User: What surface does this minibinder cover on its target, the bacterial molybdopterin synthase sulfur carrier subunit?

Target: MTVVNLQYYAQLREQAGKTSEQVVTSAVSLRDLYEELRASHGFSLGADVLKVAVNTEFSAWDRSLRDGDTVVFIPPVAGG

Starting binder: SSATALAIALPIIRYLLSQARPDNPANRQETRDFILDILDQGEEQMNAEHLAILRRAVREALEQVDRLGQQ

This is the structural model for those sequences.
């Protein structure tokens, strides 16, 4: 189990109903984490249209989670 | 931390500006809305010093979005 900190923006912030949260997860990768959160919050966006950052740096979706990571998912804007 | 929140916000603003589409009004409006959402989060999470830095960056970013829409 890994403890991660999440910061939500834009549509994801609205759908989650919160700006930030800390979660305990058995997910291994950023992609697995996102899919878990998508299921629990009902996010409408798939990971393929998002950008992801960890600890202030843009990241690949296959990056493994570490305890205390701060993860941000960045939704697209129109045409982007 | 407040410093960490600022360090997250600034690269996202720069990324959004890099994705801006000057000929697409919906893109400009959504870009503005996203930048303002970043500011709103900063007001919730940042101390006064870091928030002042964020507010300046947001103002400059919104002005840049407006300039792109004039082309």
């Amino acid at each position: 189990m890994t403890v991660v900190n999440l910061q939500y923006y834009a549509q994801l912030r609205e759908q989650a109903g919160k700006t930030s949260e800390q979660v305990v997860t058995s997910a291994v990768s950023l992609r697995d984490l996102y899919e878990e959160l998508r299921a629990s919050h009902g996010f409408s966006l798939g990971a393929d249209v998002l950008k992801v950052a960890v600890n202030t740096e843009f990241s690949a979706w296959d990056r493994s989670l570490r305890d205390g990571d701060t993860v941000v998912f960045i939704p697209p804007v129109a045409g982007g | 931390s407040s410093a960490t929140a600022l360090a997250i916000a600034l690269p996202i603003i720069r990324y959004l500006l890099s994705q801006a589409r000057p000929d697409n009004p919906a893109n400009r409006q959504e870009t503005r809305d996203f930048i303002l959402d970043i500011l709103d989060q900063g007001e919730e999470q940042m101390n006064a010093e870091h928030l002042a830095i964020l507010r300046r960056a947001v103002r400059e970013a919104l002005e840049q979005v407006d300039r792109l829409g004039q082309q």

Expert: It covers several strands, their neighboring loops and the C-terminal tail. Binder helix 1 lies against target Y9, K51, T56, F58 and I74. Helix 2 runs from the target's tail at V77 and A78, past A10 and R13, to Q7 and T19. All structures and binding outcomes here are computed predictions, not measurements.

User: How does the binder variant N24H/D37L look for binding?

Expert: Very poor; predicted binding deteriorates sharply. In helix 2, binder D37 hydrogen-bonds to the target's A10 backbone and forms a salt bridge with R13. Leucine can do neither and only rests against A10, and binder D40 also loses its bridge to R13. Those losses probably matter more than the peripheral loop mutation N24H, though the trial doesn't separate them.

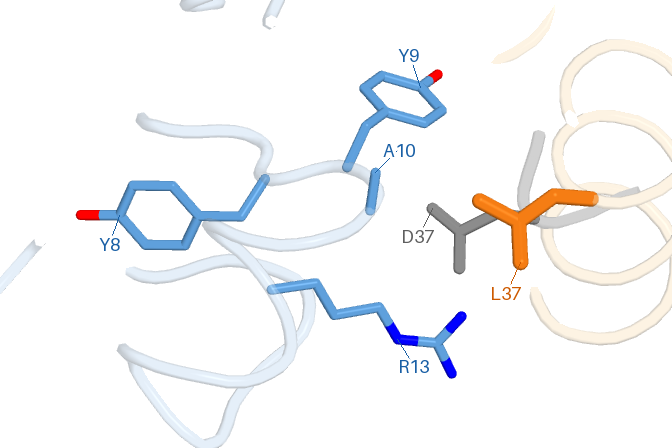
D37L near target Y8, Y9, A10 and R13, with the old side chain gray, the new one orange and target residues blue. Dashes in these pictures mark polar contacts in a single prediction; the description keeps to bonds found in a majority of the models.

User: Does Y15F/N27Q weaken the interaction?

Expert: Yes, the modeled interaction weakens. In helix 1, F15 keeps tyrosine's contacts with target K51, F58 and I74. In helix 2, the longer Q27 trades a hydrogen bond to the target's A78 backbone for packing against V77 and G79. Either that trade or the missing hydroxyl could be responsible.

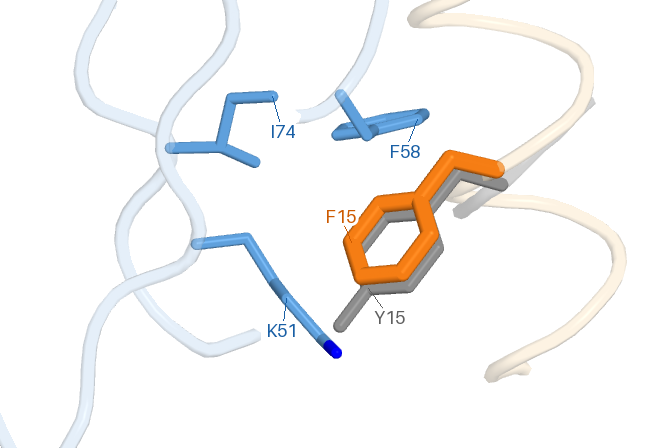
Y15F beside target K51, F58 and I74.

User: Which direction does binding move with N24Q/E30G?

Expert: Upward in the prediction, so this becomes the parent sequence, the base for further mutations. The contacts don't readily explain why. Binder Q24 has no stable partner, G30 gives up most of glutamate's contact with target V77 and A78, and binder positions 27 and 30 lose their hydrogen bonds to A78. Binder A26 and Q45 do gain packing against target G79 and T19, respectively.

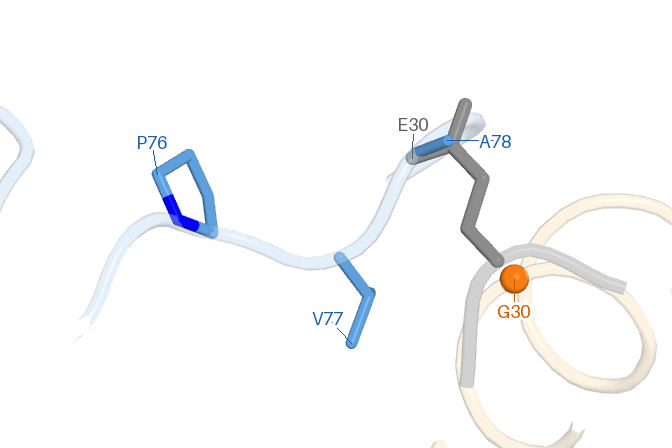
E30G beside target P76, V77 and A78.

User: Does A9L/Q41Y gain or lose affinity compared with the parent sequence?

Expert: It loses a great deal of predicted affinity. Binder Y41 keeps glutamine's hydrogen bond to target Q7 but drops the one to the Y8 backbone. In helix 1, L9 settles against target Y9 while binder I8 and I12 lose touch with it. The larger side chains may crowd that ring.

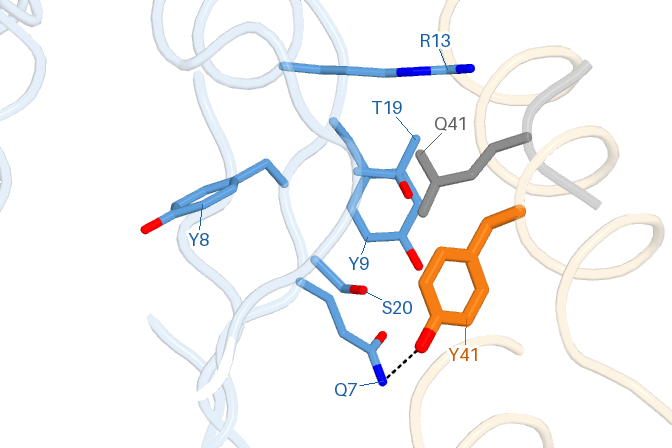
Q41Y among target Q7, Y8, Y9, R13, T19 and S20.

User: How does E44R/Q45Y look?

Expert: Poor; computed binding deteriorates. Late in helix 2, E44 pairs with target R13 and hydrogen-bonds to T19, whereas arginine holds neither, plausibly because R13 repels it. Binder Y45 hydrogen-bonds to target T19 instead of Q7, which could also contribute.

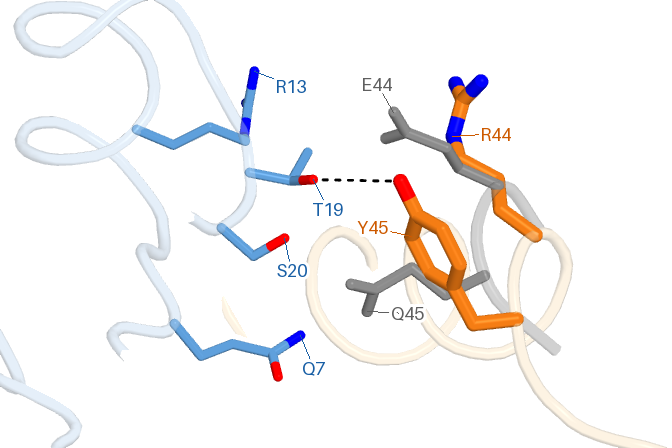
E44R/Q45Y near target Q7, R13, T19 and S20.

User: Does I8Q/I12R/A26E/D40E weaken the interaction?

Expert: Yes, it is predicted to weaken severely, and the binder cannot be placed reliably. In the parent sequence, I8 and I12 together cover target Q7, Y9 and I74, while A26 meets target G79 and D40 pairs with target R13. Making both isoleucines polar may spoil helix 1's hydrophobic face, but no mutation is isolated.

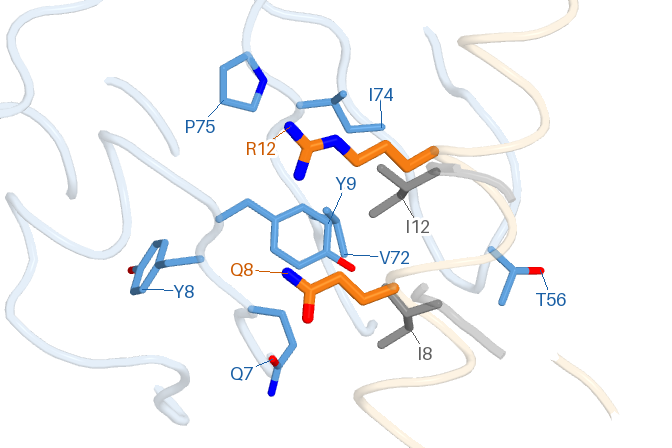
I8Q/I12R with target residues including Q7, Y9, V72 and I74.

User: Which way does binding move with I8K/N27G?

Expert: Steeply downward in the model, leaving no trustworthy arrangement to inspect. Binder I8 lies against target Q7 and Y9, where lysine's charge may be costly to bury. Binder N27 only grazes the target's tail, but glycine could destabilize helix 2.

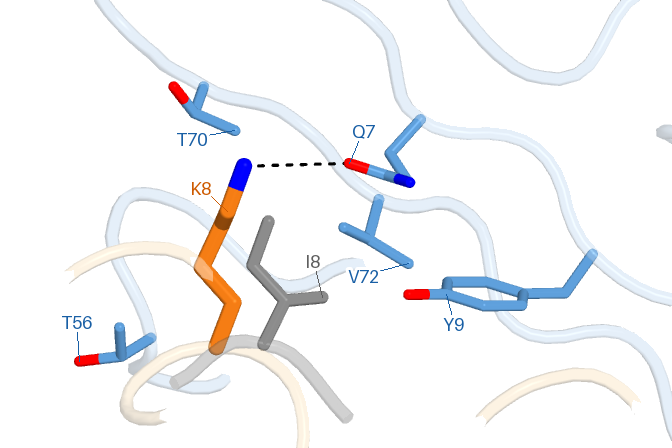
I8K with target Q7, Y9, T56, T70 and V72.

User: Explain whether P11D/I12M/G30S/D37P gains or loses affinity.

Expert: Expected affinity falls heavily, and the new contacts are too uncertain to read. Proline is a suspect, since it removes D37's bonds to target A10 and R13 and tends to break helices. However, I12M also alters a residue touching target Y9 and I74, and the lightly engaged binder positions 11 and 30 change too.

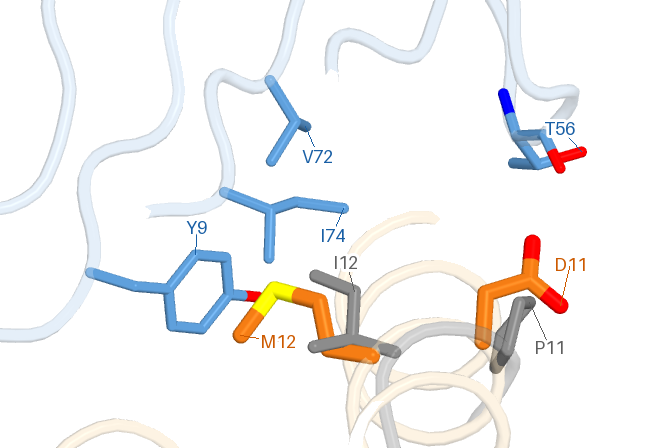
P11D/I12M laid onto the parent sequence's pose, near target Y9, T56, V72 and I74.

User: How does Q24N/Q41V look for binding?

Expert: Very promising: predicted binding improves greatly, making this the parent sequence. Binder V41 gives up glutamine's hydrogen bonds to target Q7 and Y8 but still nestles against Y9, R13 and T19. A compact hydrophobic group may suit this spot because it sheds water more cheaply than an amide. The restored binder N24 only brushes the target's tail, though it may share the credit.

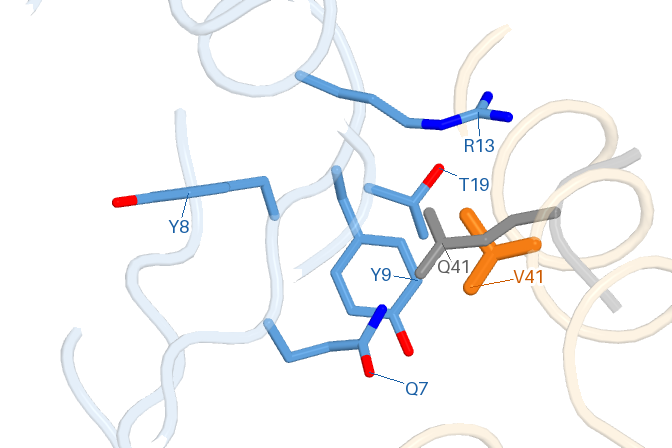
Q41V among target Q7, Y8, Y9, R13 and T19.

User: Does Y15F/Q45F weaken the interaction?

Expert: Yes, the computed interaction weakens. Binder F45 leans on target T19 but cannot keep glutamine's hydrogen bond to Q7. Binder F15 again retains tyrosine's partners, yet both trials containing it fare worse, so the hydroxyl may matter as well.

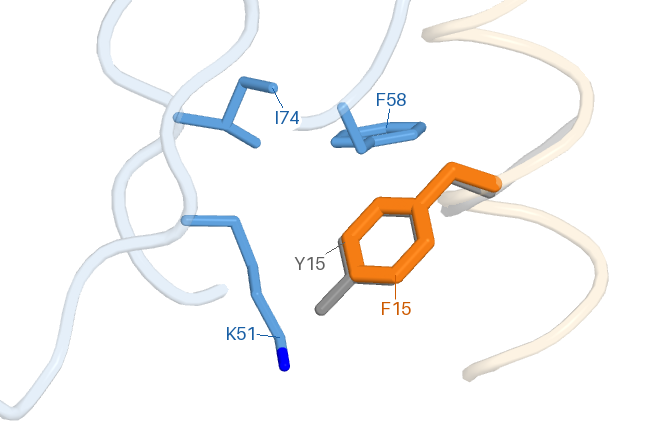
Y15F against target K51, F58 and I74.

User: Which direction does binding move with N27T/D40W?

Expert: Nowhere; predicted binding stays about flat, and the parent sequence stands. Binder T27 and W40 turn glancing contacts into packing against target V77 and R13, respectively. Meanwhile, binder I12 loses target Y9 and binder V41 loses R13, so gains and losses may cancel.

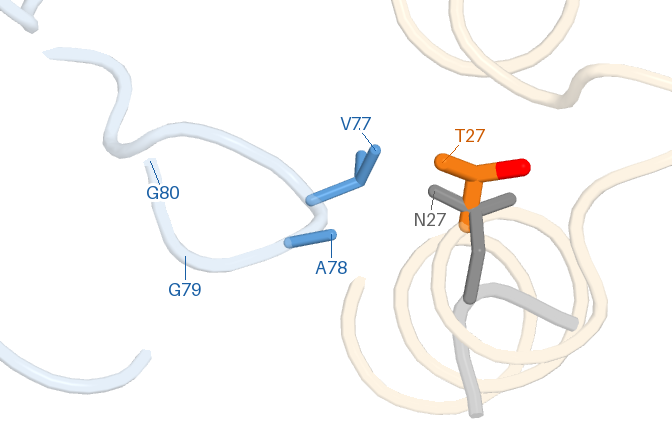
N27T beside target V77, A78, G79 and G80.

User: Does N24Y/A26E gain or lose affinity?

Expert: Neither; modeled affinity is essentially conserved, and the mutations are not kept. Binder Y24 loses asparagine's faint contact with the tail, while E26 touches target G79 just as alanine does. Both positions seem to lie at a tolerant edge of the interface.

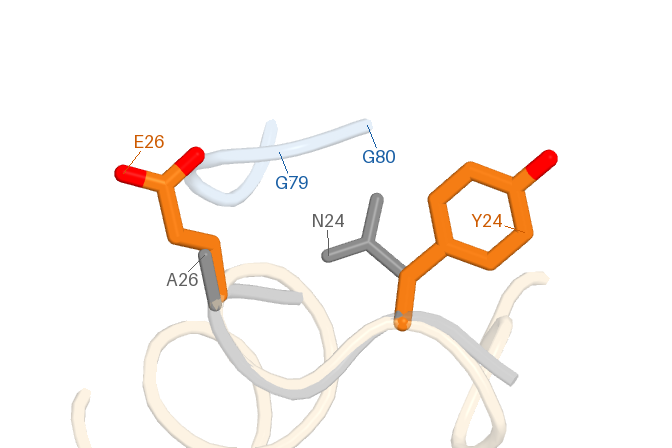
N24Y/A26E near target G79 and G80.

User: How does A9G/P11F/G30E/T31I look?

Expert: Promising: predicted binding improves, and this becomes the parent sequence. Where binder P11 only skims the surface, F11 spreads across target A53, T56, E57 and F58. Binder I31 presses on target V77, the restored E30 lies along the tail, and both E30 and N27 regain hydrogen bonds to the target's A78 backbone. Binder G9, like alanine, hardly engages. The added packing and bonds plausibly help, but their shares are unknown.

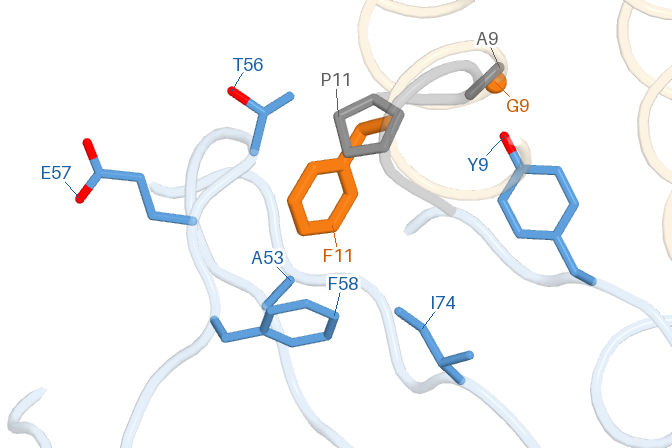
A9G/P11F near target Y9, A53, T56, E57, F58 and I74.

User: Does F34Q/E44D weaken the interaction?

Expert: Yes, it is expected to weaken. Midway along helix 2, F34 covers a hydrophobic patch of target Y9, I74 and P75. Glutamine leaves that patch, touching target A10 and hydrogen-bonding to the P76 backbone. The shorter binder D44 keeps its hydrogen bond to target T19 but loses the R13 salt bridge. Either loss could explain the decline.

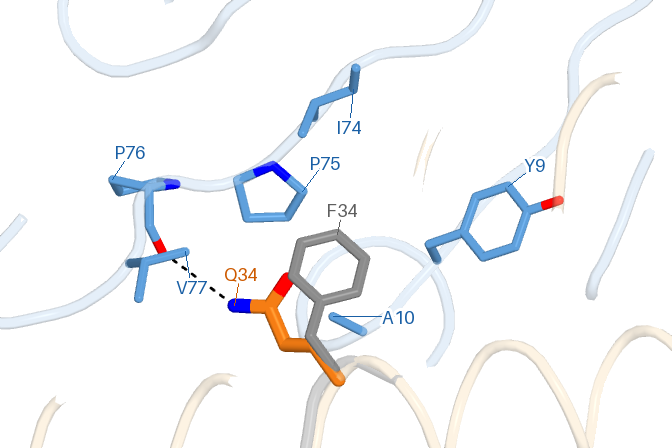
F34Q among target Y9, A10, I74, P75, P76 and V77.

User: Where does binding go with Y15W/E30Y/D37L/I38V?

Expert: Far downward in the prediction. Binder L37 again forfeits the hydrogen bond to target A10 and the salt bridge to R13, although binder D40 picks up a bridge. Binder W15 and V38 keep their predecessors' partners, while Y30 shifts its hydrogen bond from target A78 to P76. D37L is the recurring suspect, though it never appears alone.

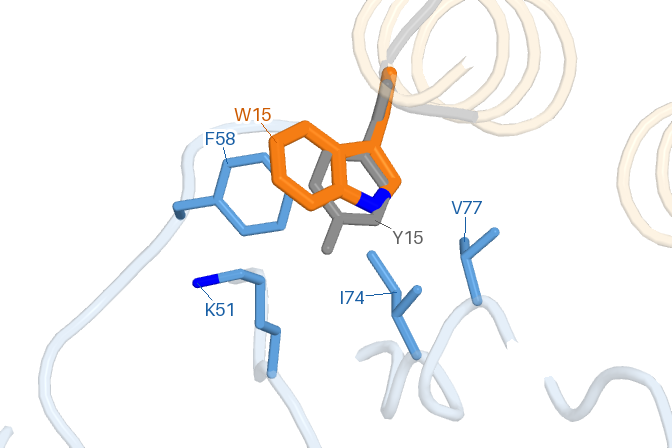
Y15W beside target K51, F58, I74 and V77.

User: Explain whether I12V/L39E gains or loses affinity.

Expert: Neither; computed affinity is about the same, so the parent sequence stays. Binder V12 touches target I74 in place of Y9, apparently an even hydrophobic exchange. Binder position 39 makes no lasting target contact with either side chain.

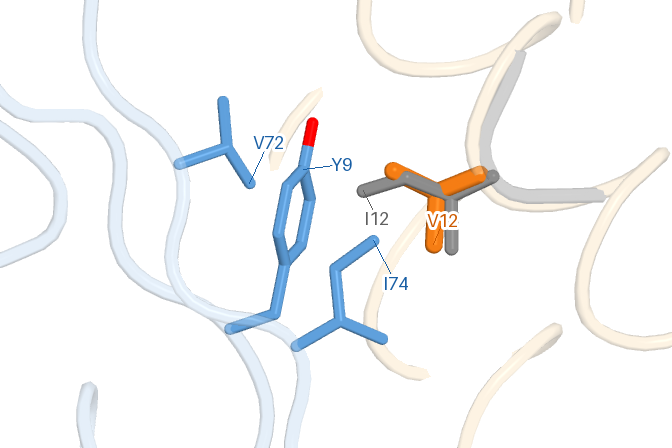
I12V near target Y9, V72 and I74.

User: Which design comes out best overall?

Expert: The one carrying A9G/P11F/T31I/Q41V relative to the start, with N24 and E30 changed and then restored. Its predicted binding is far better than the starting binder's, and its interface is modeled with confidence.

Final binder: SSATALAIGLFIIRYLLSQARPDNPANRQEIRDFILDILDVGEEQMNAEHLAILRRAVREALEQVDRLGQQ

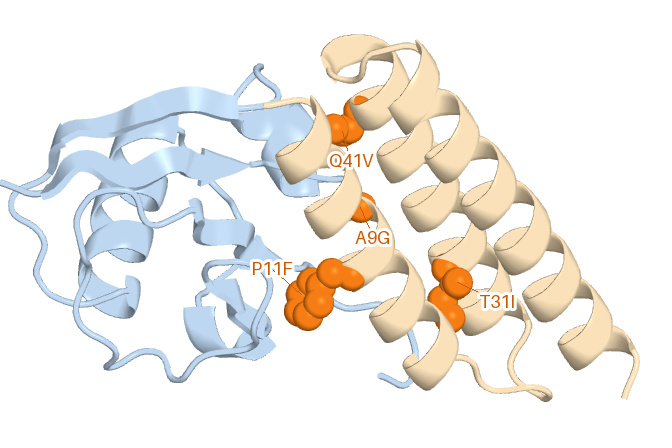
The final complex, with the target pale blue, the binder pale orange and side chains that differ from the start as orange spheres.

User: What does this target want from a binder?

Expert: The predictions favor a hydrophobic center bordered by specific polar contacts, although the mutations come in groups, so individual preferences are inferences. On helix 1, that means aliphatic I8 and I12 around target Y9, aromatic F11 over target A53 and T56 through F58, and Y15 against target K51, F58 and I74. On helix 2, it means I31 on target V77, aromatic F34 over target Y9, I74 and P75, and I38 and compact V41 beside that same Y9.

Around this center, the models favor acidic D37 and E44 flanking target R13 and hydrogen-bonding to target A10 and T19, respectively, plus Q45's amide at target Q7. Binder N27 and E30 hold the tail's backbone, though one improved variant does without those bonds. Binder positions 24, 26, 39 and 40 appear more forgiving.

The predictions argue against polar or charged replacements at binder positions 8, 12 and 34, leucine or proline at 37, a bulky ring at 41 or 45, and a positive charge or shortened side chain at 44.